Scientist: The target is a sporulation related domain-containing protein from Micromonosporaceae: MPAAEGSWHPRTVNDESGTPPPGYREPALAWAVEYTDERDPGSRFQAGAFTTEAQAQKLLDQLVASGRHEDLWINMIPVHETVEDWEWDR

The starting minibinder is: MSLERIVEVFAAMKVKVKGGMSVPNALDEAVKEFGVTPEERKELEKILMDVAEEVAEKYDPGGLMSRRHFNRTVMSRALHLVRKAAQ

Here is the predicted structure of the unmutated complex.
């Protein structure tokens, strides 16, 4: 790889420049508990999404204790007020 | 580098990425904050780059996540995996 040992995935590079449109609002944050089904390893499911990380962690801990879910984790999901704001963040 | 140290570094990075910072930039800051050596940095980069490939292939195959969403997913996933390994 040219400049470094391995290259950052293009989607991680922060090369965005420009002024957001008037009225753009920063997205809110949702904490989603995601998992796979052991009977369908290619599956990806969301058990729920919460306004705080603490509540997502509470659910994750309960599901881990049940032992029926694989690859349980918490993802940070942006929640945009408008499609236009979503399009700008793309 | 120990898994516990990786967890500590990634946890600090997640705070910055939650605030909108890219994963590469958050790593630059964490290197300074934690005194990460060049050898340690390469190890952290490999983990994060591997996770980014997983996210692109498995979690966003359509390429529809914004860069902010993508970086947050990479960081959340990376921290989860290293915490699991450290248990």
């Amino acid at each position: 790889m040219p400049a470094a040992e391995g290259s950052w995935h293009p989607r991680t590079v922060n090369d965005e420049s420009g002024t957001p449109p008037p009225g753009y609002r920063e997205p809110a944050l949702a904490w989603a508990v995601e998992y796979t089904d052991e009977r369908d390893p290619g599956s990806r499911f969301q058990a729920g999404a919460f306004t705080t990380e603490a509540q997502a962690q509470k659910l994750l801990d309960q599901l881990v204790a049940s032992g029926r879910h694989e690859d349980l984790w918490i993802n940070m999901i942006p929640v945009h007020e408008t499609v236009e704001d979503w399009e700008w963040d793309r | 580098m120990s898994l516990e140290r990786i967890v500590e570094v990634f946890a600090a990075m997640k705070v910055k990425v939650k605030g909108g910072m890219s994963v590469p930039n958050a790593l630059d800051e964490a290197v300074k904050e934690f005194g990460v050596t060049p050898e340690e940095r390469k190890e952290l980069e490999k983990i994060l780059m591997d996770v980014a490939e997983e996210v692109a292939e498995k979690y966003d195959p359509g390429g529809l996540m914004s860069r902010r969403h993508f970086n947050r997913t990479v960081m959340s996933r990376a921290l989860h995996l290293v915490r699991k390994a450290a248990q």

How does it sit?

Colleague: Its fourth helix lies along target Trp73 to Pro78, ringed by salt bridges, while its second and third helices cradle target Trp8. All structures and outcomes here come from prediction, with no experimental confirmation.

Scientist: What do Tyr59Phe and Asn71His do to the binder?

Colleague: Predicted binding is about unchanged, so the starting design remains the current lead. Phe59 meets target Arg44 and Trp73 as tyrosine does, suggesting the hydroxyl is dispensable. His71 lets go of target Thr12 at no evident net cost.

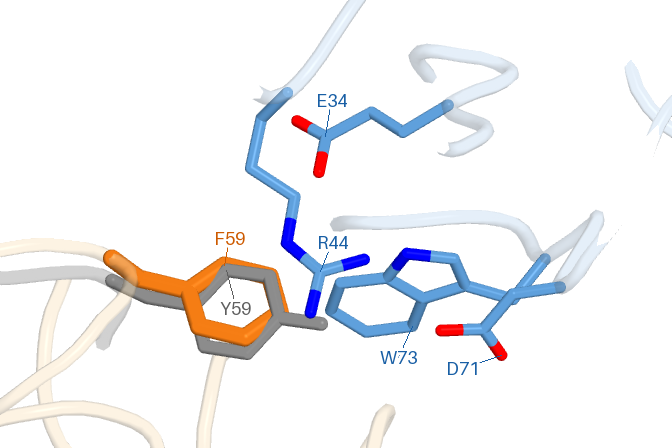
Tyr59Phe near target Arg44 and Trp73, with the old side chain gray, the new one orange and target residues blue. Throughout, dashed lines are the polar contacts of just the one model drawn; some don't hold up in repeat predictions, and the text doesn't count them.

Scientist: And Phe70Lys with His80Leu?

Colleague: That mutant is a poorer predicted binder, with no reliable placement. In the current lead, Phe70 nestles against target His9, Arg11 and Thr12, while His80 hydrogen-bonds to the target's Leu72 backbone. Lysine would bring positive charge near that arginine, and leucine cannot make the bond, so either could be responsible.

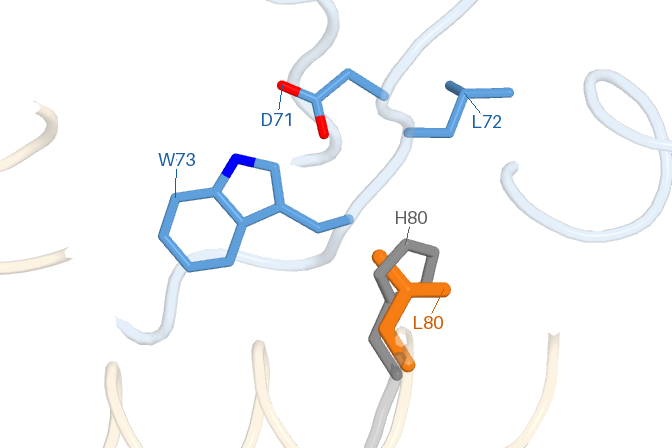
His80Leu beside target Asp71, Leu72 and Trp73.

Scientist: What about Leu48Lys and Arg67Gln?

Colleague: They are predicted to weaken binding, and the pose becomes uncertain. Leu48 offers target Trp8 a hydrophobic surface, and Arg67 forms a salt bridge with target Asp15. Neutral glutamine cannot supply that charge pairing, though the two effects are inseparable here.

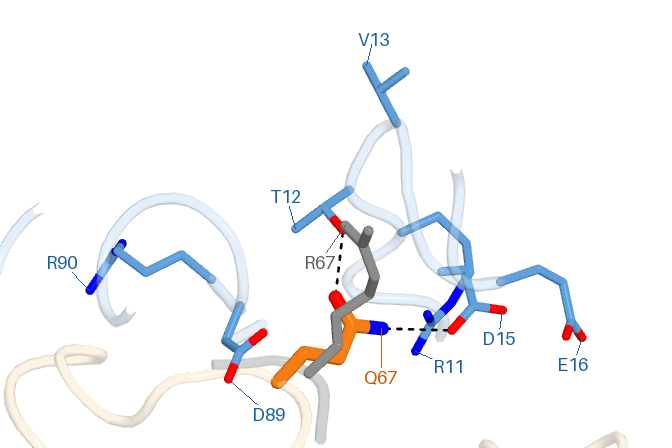
Arg67Gln near target Arg11, Asp15 and Arg90.

Scientist: How do Lys18Arg, Arg72Tyr and Thr73Ser fare?

Colleague: The modelled interface improves, and this becomes the current lead. Tyr72 keeps arginine's contacts with target Leu29 and Met76 and adds Ile77 and Pro78, a hydrophobic patch that plausibly suits a ring. Arg18 stays on target Leu29 and Met76 but leaves Trp31, and Ser73 retains the hydrogen bond to target Asn75. No single mutation can take the credit.

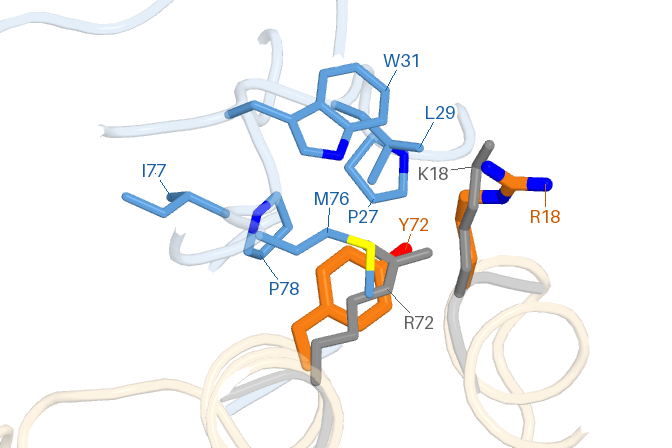
Arg72Tyr and Lys18Arg around target Leu29, Trp31, Met76, Ile77 and Pro78.

Scientist: Suppose we add Pro24Lys and His80Tyr.

Colleague: That is a predicted loss, so both are dropped. Like proline, Lys24 touches target Trp8, and it gains Val13 and a backbone hydrogen bond with Thr12. But Tyr80 shifts from target Trp73 to Leu72, and the binder's first helix loses contact with target Leu29 and Met76. The new contacts apparently fail to compensate.

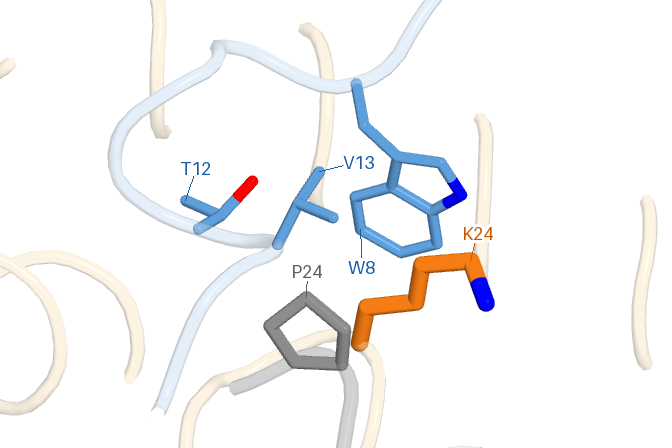
Pro24Lys beside target Trp8, Thr12 and Val13.

Scientist: What happens with Lys14Tyr and Met49Gly?

Colleague: They give a better predicted binder, now the current lead. Tyr14 trades lysine's salt bridge with target Glu53 for hydrogen bonds to that residue and Trp31, while still resting on Met76. Gly49 gives up methionine's contacts with target Gly6 through Trp8, and binder Ala52 meets target His9. Tyrosine's mix of ring and hydroxyl may help, as may the room glycine leaves.

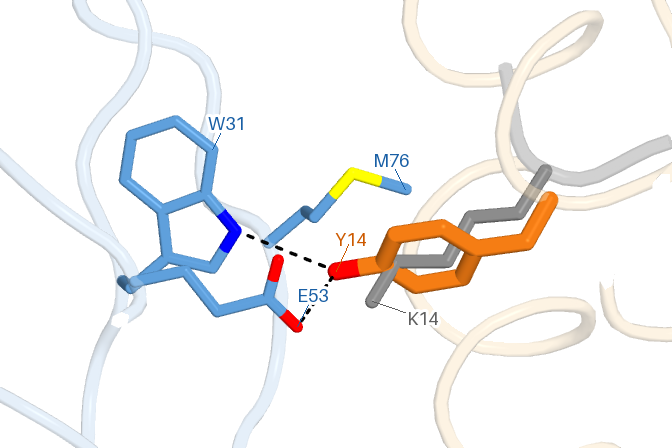
Lys14Tyr among target Trp31, Glu53 and Met76.

Scientist: And Tyr59Asn with Tyr72Glu?

Colleague: The modelled interface is comparable, and the current lead stays. Asn59 swaps ring contacts with target Arg44 and Trp73 for hydrogen bonds to Glu34 and Arg44. Glu72 holds only target Met76 and Pro78. A new salt bridge from binder Glu54 to target Arg44 may offset the lost packing.

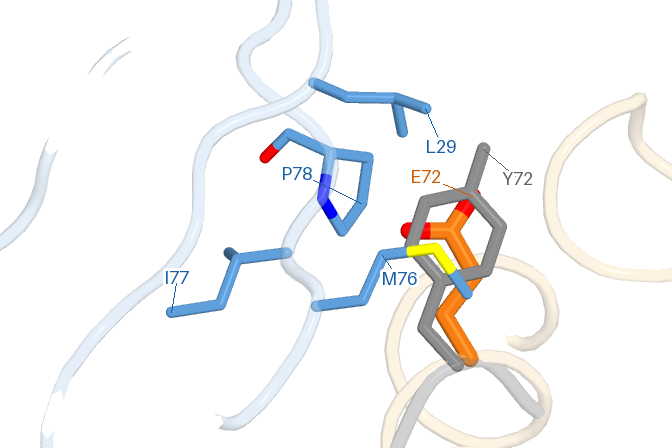
Tyr72Glu near target Leu29, Met76, Ile77 and Pro78.

Scientist: How about Leu48Glu and Tyr72Leu?

Colleague: They are computed to be roughly neutral, and neither is kept. Glu48 still lies against target Trp8 and adds a hydrogen bond to Thr12. Leu72 covers tyrosine's patch except for target Ile77. Since position 48 can accept a charge, Arg67Gln looks the likelier cause of the earlier loss, although glutamate and lysine may behave differently.

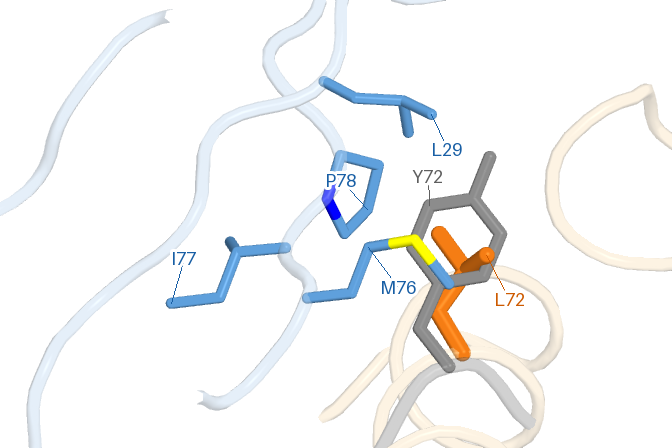
Tyr72Leu beside target Leu29, Met76, Ile77 and Pro78.

Scientist: What do Tyr14Glu and Arg77Gln bring?

Colleague: The modelled interface deteriorates sharply. Glu14 loses tyrosine's hydrogen bonds and puts negative charge beside target Glu53. Gln77 still touches target Trp73 but loses the salt bridge to Asp71. Both probably worsen the electrostatic match with these acidic sites.

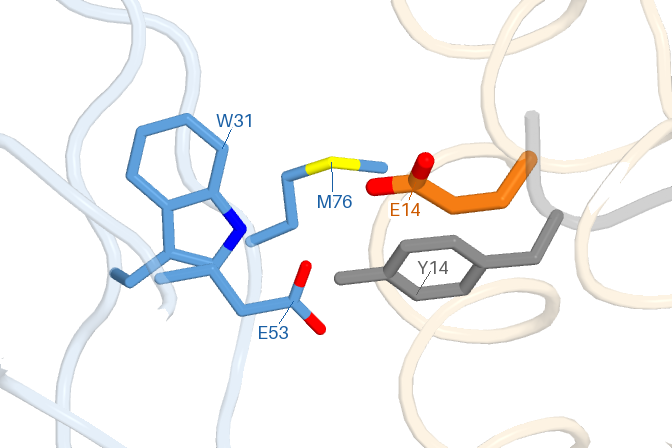
Tyr14Glu near target Trp31, Glu53 and Met76.

Scientist: What follows from Tyr59Gly and Ser66Thr?

Colleague: They are predicted to strengthen binding, and both enter the current lead. Thr66, in the loop before the fourth helix, adds target Trp86 to serine's contacts with Asp89 and Arg90, perhaps through its extra methyl. Gly59 leaves target Trp73 and only grazes Arg44, which now forms a salt bridge with binder Glu54. Either mutation could drive the gain.

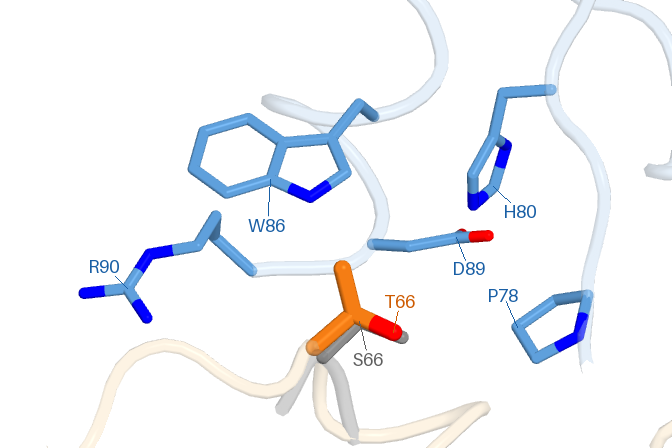
Ser66Thr beside target Trp86, Asp89 and Arg90.

Scientist: And Arg18Met with Lys58Leu?

Colleague: Predicted binding holds level, so the current lead stands. Met18 touches target Leu29 and Met76 just as arginine does, suggesting that the chain matters more than its charge. Leu58 keeps lysine's contact with target Gly42 and adds Arg44.

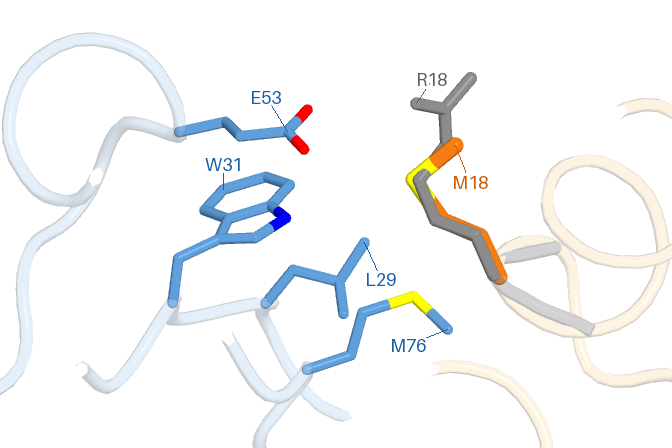
Arg18Met near target Leu29 and Met76.

Scientist: What about Asn71Ala and Ser73Ala?

Colleague: That is a large predicted loss. The binder's fourth helix gives up hydrogen bonds from Asn71 to the target's Thr12 backbone and from Ser73 to target Asn75, which alanine's methyl cannot replace. Histidine is tolerated at 71 in an earlier mutant, so I suspect Ser73 matters more, but neither mutation is isolated.

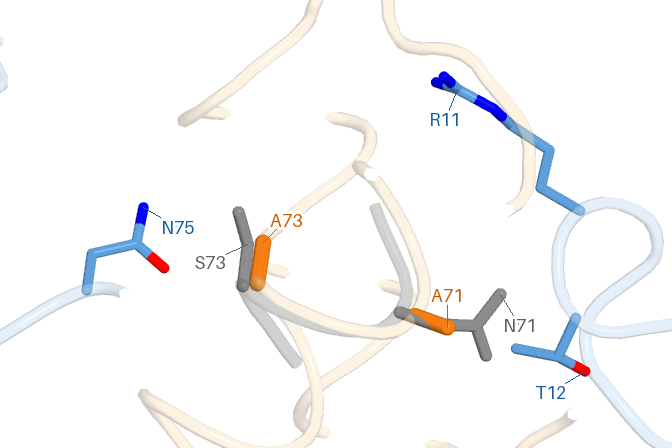
Asn71Ala and Ser73Ala near target Thr12 and Asn75.

Scientist: How do Tyr14Ile and Val74Tyr turn out?

Colleague: They are computed to be unfavorable. Ile14 keeps contact with target Met76 but cannot hydrogen-bond to Glu53. Val74 only brushes target Thr12, and Tyr74 does little more at Trp8 and His9. Nearby binder contacts rearrange, so added bulk may contribute alongside the missing bond.

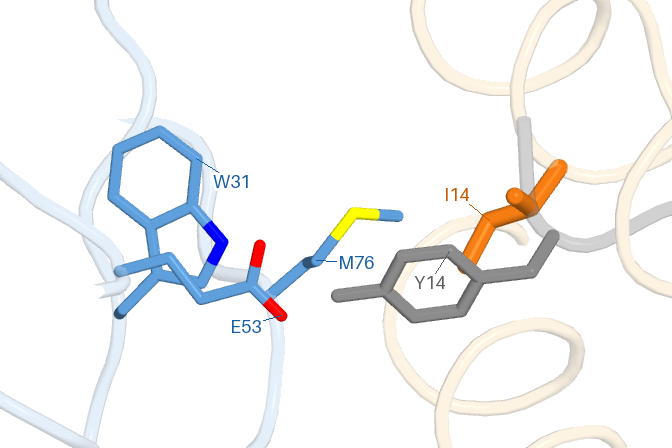
Tyr14Ile among target Trp31, Glu53 and Met76.

Scientist: And Met65Tyr with Arg68His?

Colleague: The predicted effect is negligible, so neither is adopted. His68 replaces the salt bridge to target Glu26 with hydrogen bonds to Glu26 and Asp89, still lying against Pro27 and Pro78. Tyr65 keeps a backbone hydrogen bond to target Arg11 but loses the one to Arg90. The exchanges seem to balance.

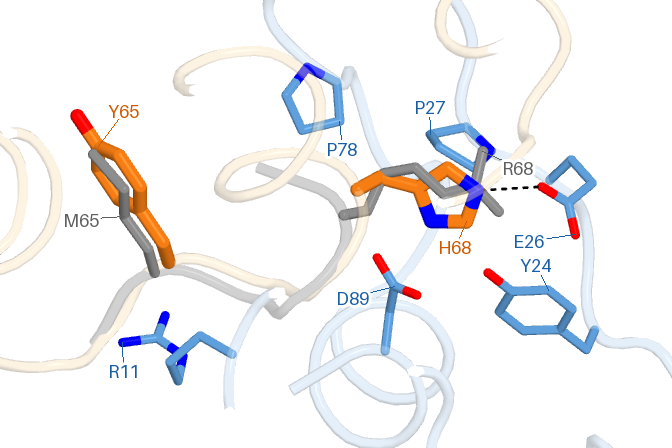
Arg68His and Met65Tyr near target Arg11, Glu26, Pro27, Pro78 and Asp89.

Scientist: What do Glu45Tyr and Gly59Trp do?

Colleague: They give a similar predicted binder, and the current lead stays. Tyr45 remains on target Trp8 and adds a hydrogen bond to the Ser7 backbone. Unlike glycine, Trp59 spreads across target Glu34 through Thr36, Arg44 and Trp73. However, binder Glu54 loses its salt bridge to target Arg44, which may cancel the extra packing.

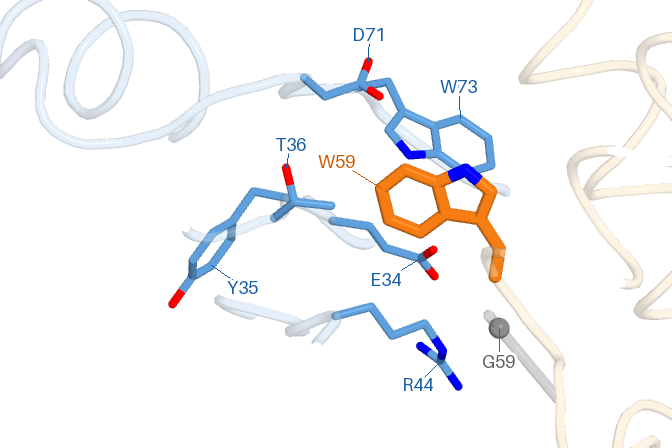
Gly59Trp near target Glu34, Tyr35, Thr36, Arg44 and Trp73.

Scientist: And the binder mutations Glu53Asp, Arg68Leu and Phe70Ile?

Colleague: The mutant is a far poorer predicted binder, with no dependable pose. Binder Glu53 hardly reaches target Pro2, so the others are likelier causes. Leu68 cannot pair with target Glu26 as arginine or histidine does, and Ile70 lacks the ring that fits against target His9, Arg11 and Thr12.

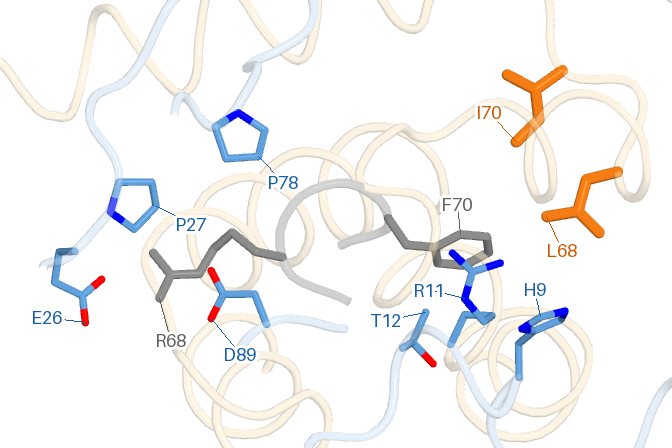
Arg68Leu and Phe70Ile, overlaid on the current lead's pose, near target His9, Arg11, Thr12 and Glu26.

Scientist: Which design comes out best overall?

Colleague: The one carrying Lys14Tyr, Lys18Arg, Met49Gly, Tyr59Gly, Ser66Thr, Arg72Tyr and Thr73Ser. It is a far better predicted binder than the start, with a confidently modelled interface: MSLERIVEVFAAMYVKVRGGMSVPNALDEAVKEFGVTPEERKELEKILGDVAEEVAEKGDPGGLMTRRHFNYSVMSRALHLVRKAAQ

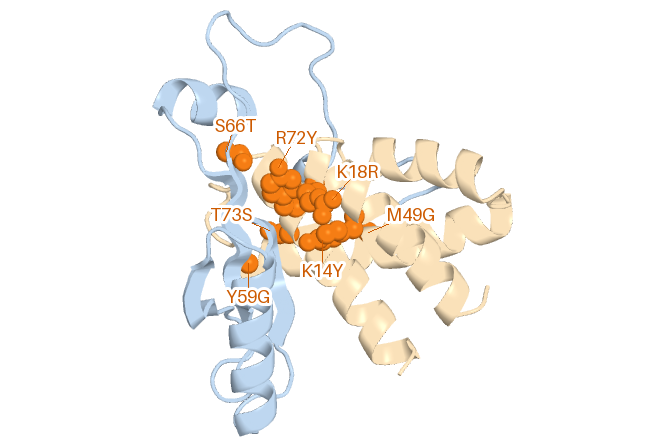
The final complex, with the target pale blue, the binder pale orange and side chains that differ from the start as orange spheres.

Scientist: So what does this target want from a binder?

Colleague: With the caution that mutations always come in groups, the predictions favor a fourth helix matched to the target's chemistry. That means arginines at 67 and 77 for target Asp15 and Asp71, a hydrogen-bond donor at 68 for Glu26, phenylalanine at 70 against His9 to Thr12, a small hydroxyl at 73 for Asn75, and histidine at 80 beside Trp73.

Elsewhere, they favor tyrosine at 14 for target Glu53 and Met76, threonine at 66 by Trp86, and a cradle for Trp8 that includes binder Pro24. Binder positions 18, 59 and 72 tolerate varied side chains, and extra contacts alone need not help. The predictions argue against an acid facing target Glu53, and against stripping the fourth helix of its polar anchors or its Phe70 ring.